# Redesigning a minibinder against a SLAP domain-containing protein

Our starting design was a helical minibinder of 94 residues, sitting with its third and fourth helices against the target, a SLAP domain-containing protein from Bacillaceae.

The target: MNHKLMFEPSWQKAISPIDRKSITDIFENSTPVQNRVIYTQIRAAMNHRGALLAMVLVQNGTEEAFSIQDLTLQYEERGRGVVAQNSFNLPEIITEANTSMPWTFVFPKSSINQRPLLKDWTVTDSKKSNPFQFDR

The starting binder: MTRLSLLLELLKKHPDEAKKFLEEIPDPESREWFAEALEAMANGQFATAQALAAEFLKSISPSERRRLYRHFRKAAENDPEFRKKFRKFLEENQ

Backbone model:
């Protein structure tokens, strides 16, 4: 599979060298899934208003462009289940076929059901069940 | 050209105009998303600013959107590069 890393156009001039290297390293060590979109962790943080900001590498292993349209994502921590869930509709943000692109998803404080530990976490599309999230 | 891209450009290159718009946002939650996006951009935290600006755009009404466009127009008066991007956005979203 001829999979590549791209940055959304606004990122090209704005991304720091440290972030570019960090994200590139994550991409090079990742394994996209053929015919699926997965969300590989990069980093997560809480802002001062209690919102969870989860930066992921959106890895589009399909042969079609992927847009952030009617997307409901779950943030889950190992052993703690789903900690946060939110819906996103930014159809203009496109991850091309066989391409990975970083993006930060926000989970407002109201969407968080317990204090995040920011460790051993995953992001999944709640409408496309992931069998691996149940392996305990 | 997208609405989010124009907003990020406003926050980065026209922070004084962005501050004027902030004072016009009536909804407290929307105002907080915008204020935090502006602060993040000022601190060089682009990914954070982008994420928060997207939450702001999700939260606003058509009337708030029209007010935002007035500030895009004002920024375009003194910035030819911004003007080209705003014009392209208007053509694509007509």

Binder helix 4 lay across a largely hydrophobic surface formed by the target's W11, L53, L90, W103, T104 and V106. Helix 3 faced the more polar target residues N47, H48 and R49, while the binder's N-terminal end touched target E92 and W103.

All structures and binding effects here were model predictions, and experiments might show something different. Each step began from the best design so far, which we'll call the parent.

## Step 1: E36->D/A47->P

Binder E36, in helix 3, hydrogen-bonded to target N47, touched H48 and formed a salt bridge with R49. Binder A47, in helix 4, rested on target W11. The prediction for this pair against the target: favorable.

D36 kept the salt bridge and moved its hydrogen bond to target H48, while P47 reached target M55 as well as W11. The shorter acid may have fitted the polar loop better, though this step alone could not divide the credit. Both changes were carried forward.

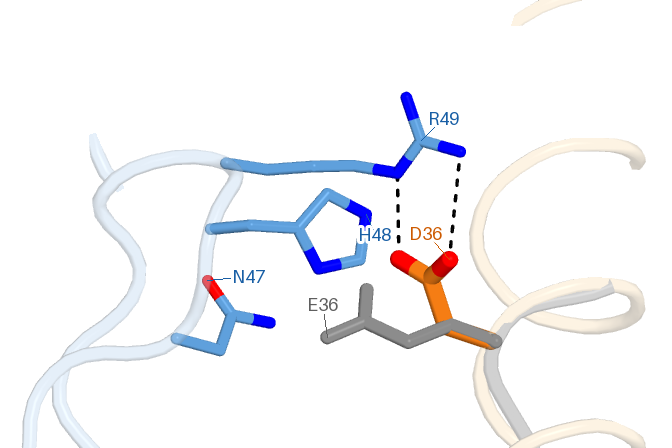
E36->D beside target N47, H48 and R49, with the old side chain gray, the new one orange and target residues blue. Only one of the repeated predictions is pictured each time, with dashes for its possible hydrogen bonds; the description keeps to bonds found in a majority of the models.

## Step 2: L4->E/D36->H/E39->P/Q50->H

Binder L4 touched target W103, D36 engaged target H48 and R49, and E39 grazed that same histidine. Binder Q50 hydrogen-bonded to target E8, S10 and W11. With these changes made, recognition of the target was predicted to deteriorate sharply.

The variant could not be placed reliably. Losing the acid at 36 or putting proline inside helix 3 could each have contributed.

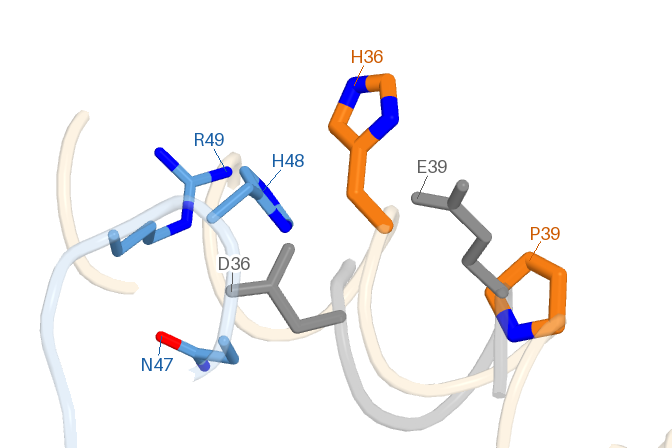
D36->H/E39->P, overlaid on the parent's pose, with target N47, H48 and R49.

## Step 3: A54->V

Binder A54, in helix 4, lay against target L90. The computed outcome of A54->V: a more stable complex.

Valine kept the same partner, and its extra methyl groups probably filled the space beside the leucine more snugly. The gain came even though binder Q50 lost its hydrogen bond to target E8. V54 joined D36 and P47 in the parent.

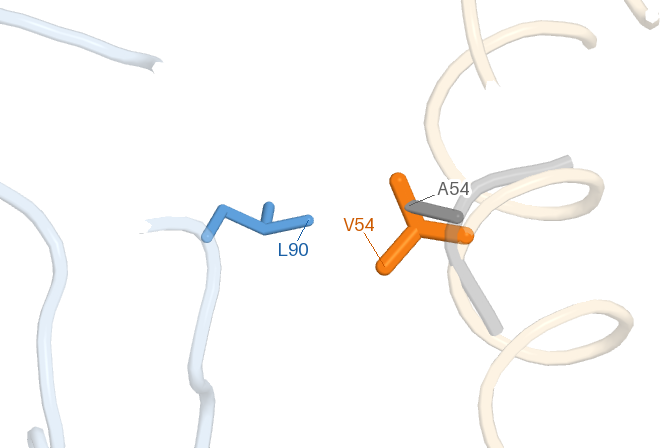
A54->V beside target L90.

## Step 4: Q50->H/E55->Y

Binder Q50 hydrogen-bonded to target S10 and W11 and touched W103, while binder E55 rested on target V106. The modelled effect of this pair on binding: strongly unfavorable.

H50 kept both tryptophan contacts but lost the bond to target S10, and Y55 reached target P108 as well as V106. Either the missing bond or the replacement of an acid by a bulky ring might have been responsible.

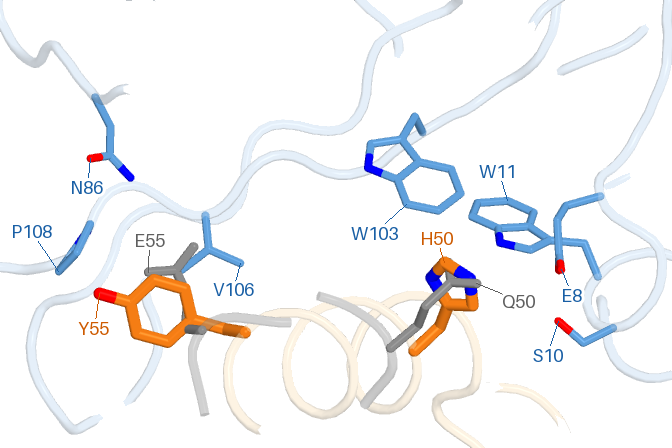
Q50->H/E55->Y among target E8, S10, W11, W103, V106 and P108.

## Step 5: D36->Y/P47->F/T48->W/K58->L

Binder D36 paired with target R49, P47 touched target W11 and M55, and T48 met target L53. Binder K58 hydrogen-bonded to target N86 and the S87 backbone. Were all four changed, recognition was expected to deteriorate greatly.

The rings spread widely, F47 adding target I15 and W48 adding target R43, A45, M55 and T104. But Y36 lost the salt bridge, and L58 traded its hydrogen bonds for contact with target L90. Crowding or the lost polar interactions may have outweighed the added surface.

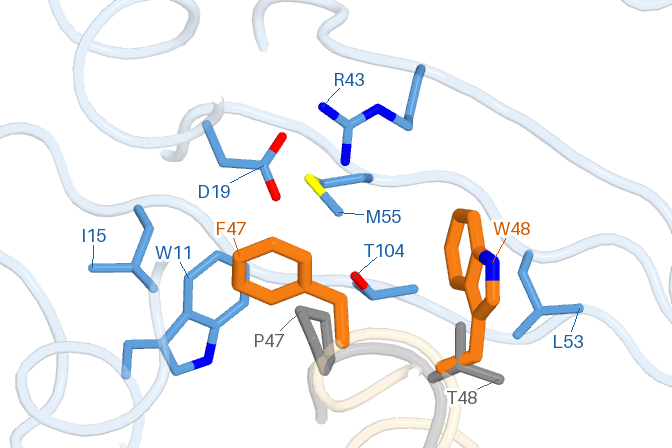
P47->F/T48->W with target W11, I15, R43, L53, M55 and T104.

## Step 6: E55->D

Here binder E55, lying on target V106, was shortened by one methylene group. The predicted outcome: a much less stable complex.

D55 only brushed the valine. Since the charge was the same, the reach of glutamate apparently mattered.

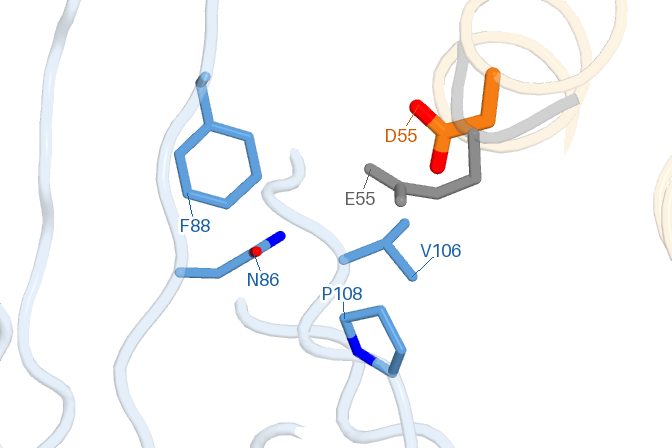
E55->D near target N86, F88, V106 and P108.

## Step 7: E32->W/Q50->E

In the parent, binder E32 formed a salt bridge with target R49, and Q50 hydrogen-bonded to target S10 and W11. The computed verdict on these changes: highly unfavorable.

W32 replaced the salt bridge with a backbone hydrogen bond. E50 lost the bond to target S10 and put a negative charge close to target E8, while contacts elsewhere with target L53 and P108 disappeared. Repulsion between the acids was a plausible cause, though not tested alone.

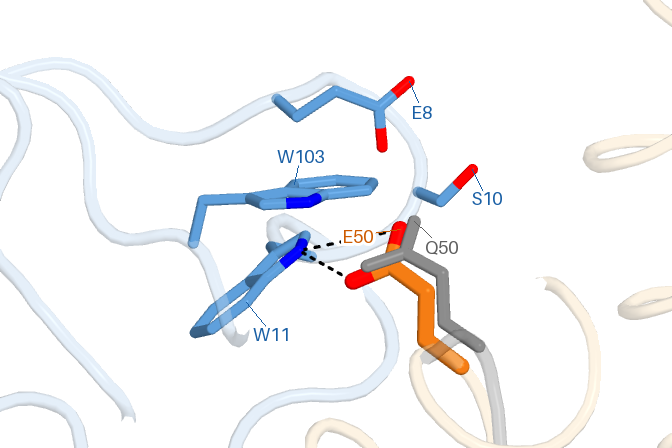
Q50->E with target E8, S10, W11 and W103.

## Step 8: F46->Y/A51->Y/E55->A/K58->D

Along helix 4, binder F46 covered target S10, W11 and A14, while A51, E55 and K58 met target T104, V106 and N86, respectively. With this set in place, predicted recognition fell steeply.

No dependable binding arrangement emerged, leaving no contacts to interpret. One possibility was that tyrosine could not fit where the small A51 had sat.

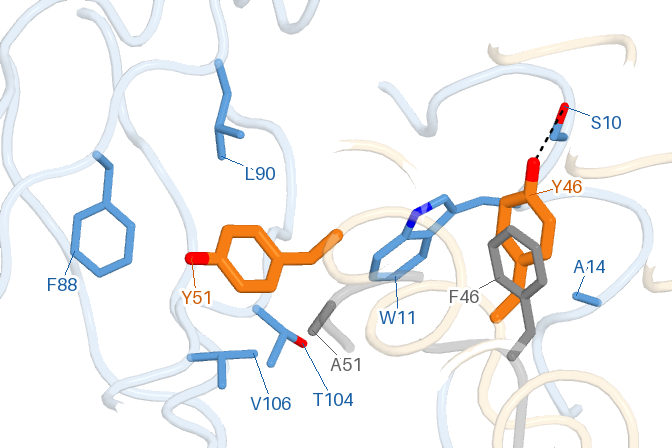
A51->Y/F46->Y with target S10, W11, A14, F88, L90, T104 and V106.

## Step 9: D36->K

Binder D36 held a hydrogen bond to target H48 and a salt bridge to R49. The modelled outcome of reversing its charge: a severely destabilized complex.

The binder's position became uncertain. Lysine probably turned attraction to the target's arginine into repulsion.

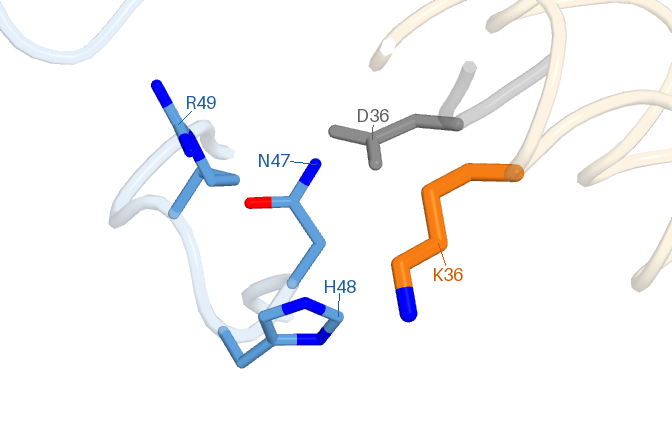
D36->K beside target N47, H48 and R49.

## Step 10: P47->A

Binder P47, touching target W11 and M55, went back to alanine. The predicted effect on binding: essentially none.

A47 kept only the tryptophan contact, so the methionine contact seemed to be worth little. That pointed to E36->D as the likelier source of the gain in step 1. The parent kept its proline.

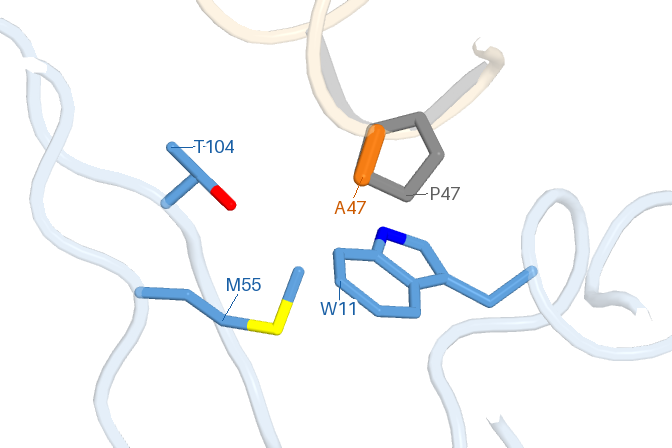
P47->A with target W11, M55 and T104.

## Step 11: E55->K

Binder E55, against target V106, became a long side chain of opposite charge. With that change, recognition was expected to become far poorer.

K55 still touched the valine, so reach alone was apparently not enough. Elsewhere, binder K58 moved its hydrogen bond from the backbone of target S87 to that of N89, and binder T2 left target E92. These shifts did not clearly explain so large a loss.

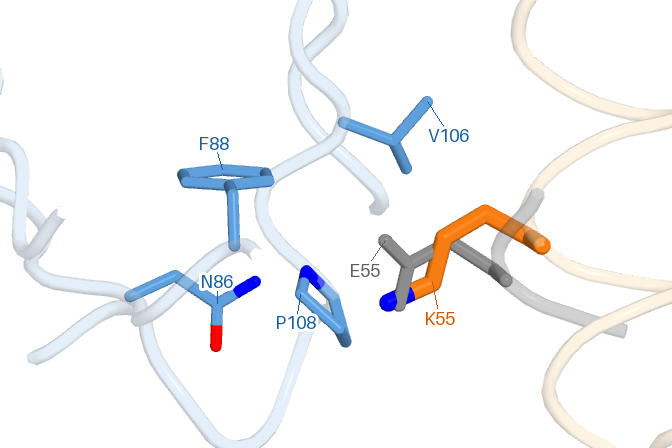
E55->K near target N86, F88, V106 and P108.

## Step 12: E55->V

Binder E55 next gave way to a hydrophobic residue opposite its partner, target V106. The computed outcome: a less stable complex, though the loss was smaller than with aspartate or lysine.

V55 kept the contact, and binder K58 again switched from target S87 to N89. Nonpolar packing may have replaced part of what glutamate offered.

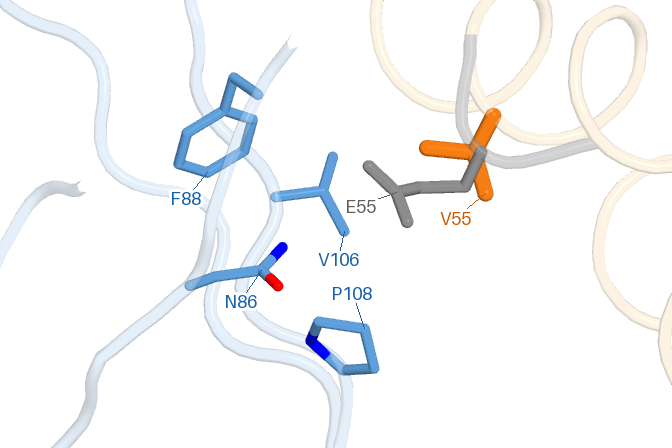
E55->V near target N86, F88, V106 and P108.

## Step 13: D36->N/E55->N

Two binder acids became neutral amides: D36, facing target H48 and R49, and E55, on target V106. The prediction for the pair: strongly unfavorable.

N36 still hydrogen-bonded to the histidine but lost the salt bridge, and N55 still touched the valine. This was consistent with a need for negative charge, without showing which position cost more.

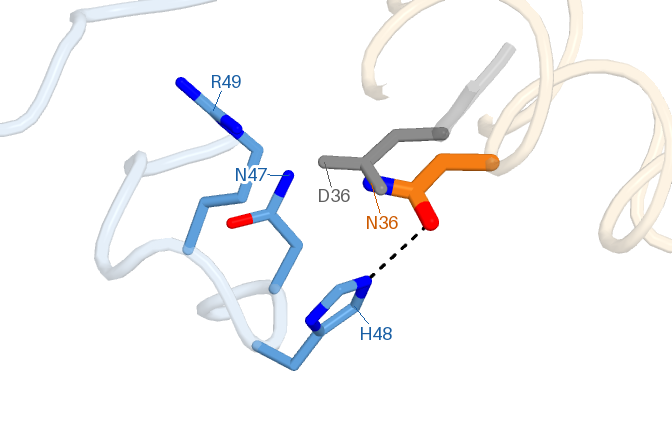
D36->N beside target N47, H48 and R49.

## Step 14: E55->R

Arginine replaced binder E55, the neighbor of target V106. Once this change was made, modelled recognition deteriorated greatly.

R55 left the valine and only skimmed target P108, while binder Q50 swapped a hydrogen bond from target S10 to E8. Lost packing may have added to a penalty for positive charge, as suggested by lysine.

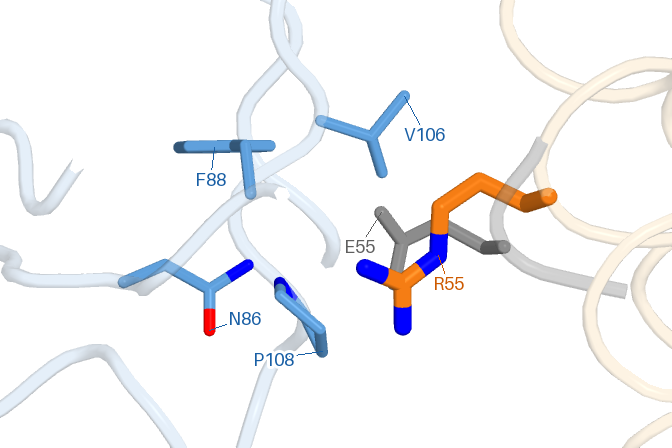
E55->R near target N86, F88, V106 and P108.

## Step 15: P47->G/L52->F

Binder P47 leaned on target W11 and M55, and L52 was just within reach of target N47 and V106. The expected outcome of changing both: a destabilized complex.

G47 gave up its packing for a backbone hydrogen bond to target T104, and F52 settled against target N47 and L53. Binder Q50 also shifted toward target T104. Glycine may have loosened the helix, or the larger ring may have altered how it sat.

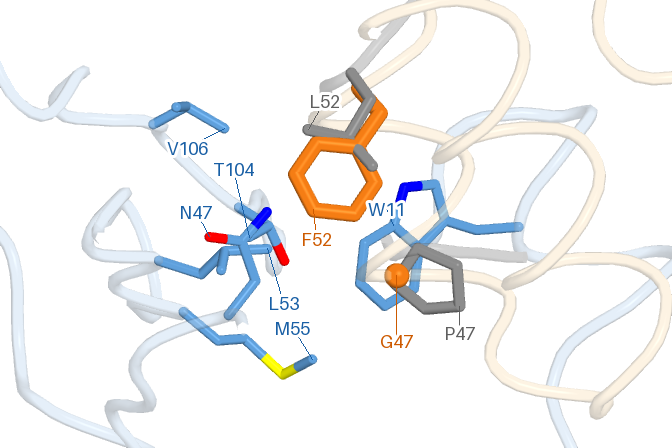
P47->G/L52->F with target W11, N47, L53, M55, T104 and V106.

## Step 16: E32->A/T48->F/Q50->A/K58->H

Binder E32 paired with target R49, and T48 touched target L53. Binder Q50 hydrogen-bonded to target S10 and W11, and K58 to target N86 and S87. The prediction for this combination against the target: favorable.

A32 and A50 lost their polar interactions but still touched target R49 and W103, respectively. F48 spread over target A45, L53 and T104, while H58 lay on target L90 and hydrogen-bonded to E92. New hydrogen bonds also linked binder D36, Q45 and the P47 backbone to target N47, R43 and T104, respectively.

Filling a hydrophobic patch while trimming long polar side chains may have let the helices sit better, but no single change could be credited. All four were kept.

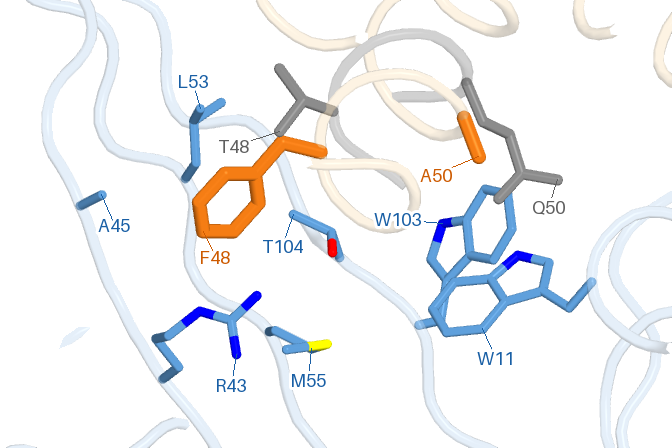
Q50->A/T48->F with target W11, R43, A45, L53, M55, W103 and T104.

## The design carrying E32->A/E36->D/A47->P/T48->F/Q50->A/A54->V/K58->H

Step 16 gave the best design overall, predicted to bind far better than the start, with a confidently modelled interface.

Its sequence: MTRLSLLLELLKKHPDEAKKFLEEIPDPESRAWFADALEAMANGQFPFAAALAVEFLHSISPSERRRLYRHFRKAAENDPEFRKKFRKFLEENQ

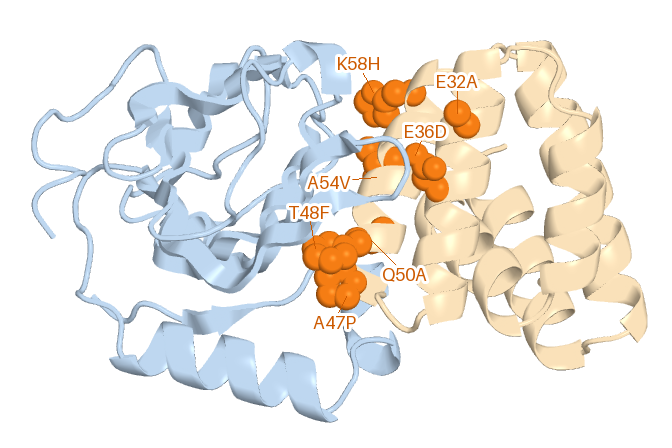
The whole final complex, with the target pale blue, the binder pale orange and side chains that differ from the start as orange spheres.

So what did this target want from a binder? On helix 3, the predictions favored a short acid at position 36, paired with target R49, alongside W33 lying over target V106 and P108.

On helix 4, they favored a mostly hydrophobic face, with the clearest evidence for valine at 54 against target L90. The best design also had phenylalanines at 46 and 48, against target W11 and L53, small alanines at 50 and 51, and histidine at 58 bonded to target E92, though none of these was tested alone. Proline and alanine served about equally at 47. At 55, glutamate beat every replacement tried, although its contact with target V106 did not fully explain why.

The predictions argued most directly against positive charge at binder positions 36 or 55, and against shortening E55. More tentatively, because these changes came in groups, they disfavored an acid at 50 near target E8, a large ring at 51, proline at 39 and glycine at 47.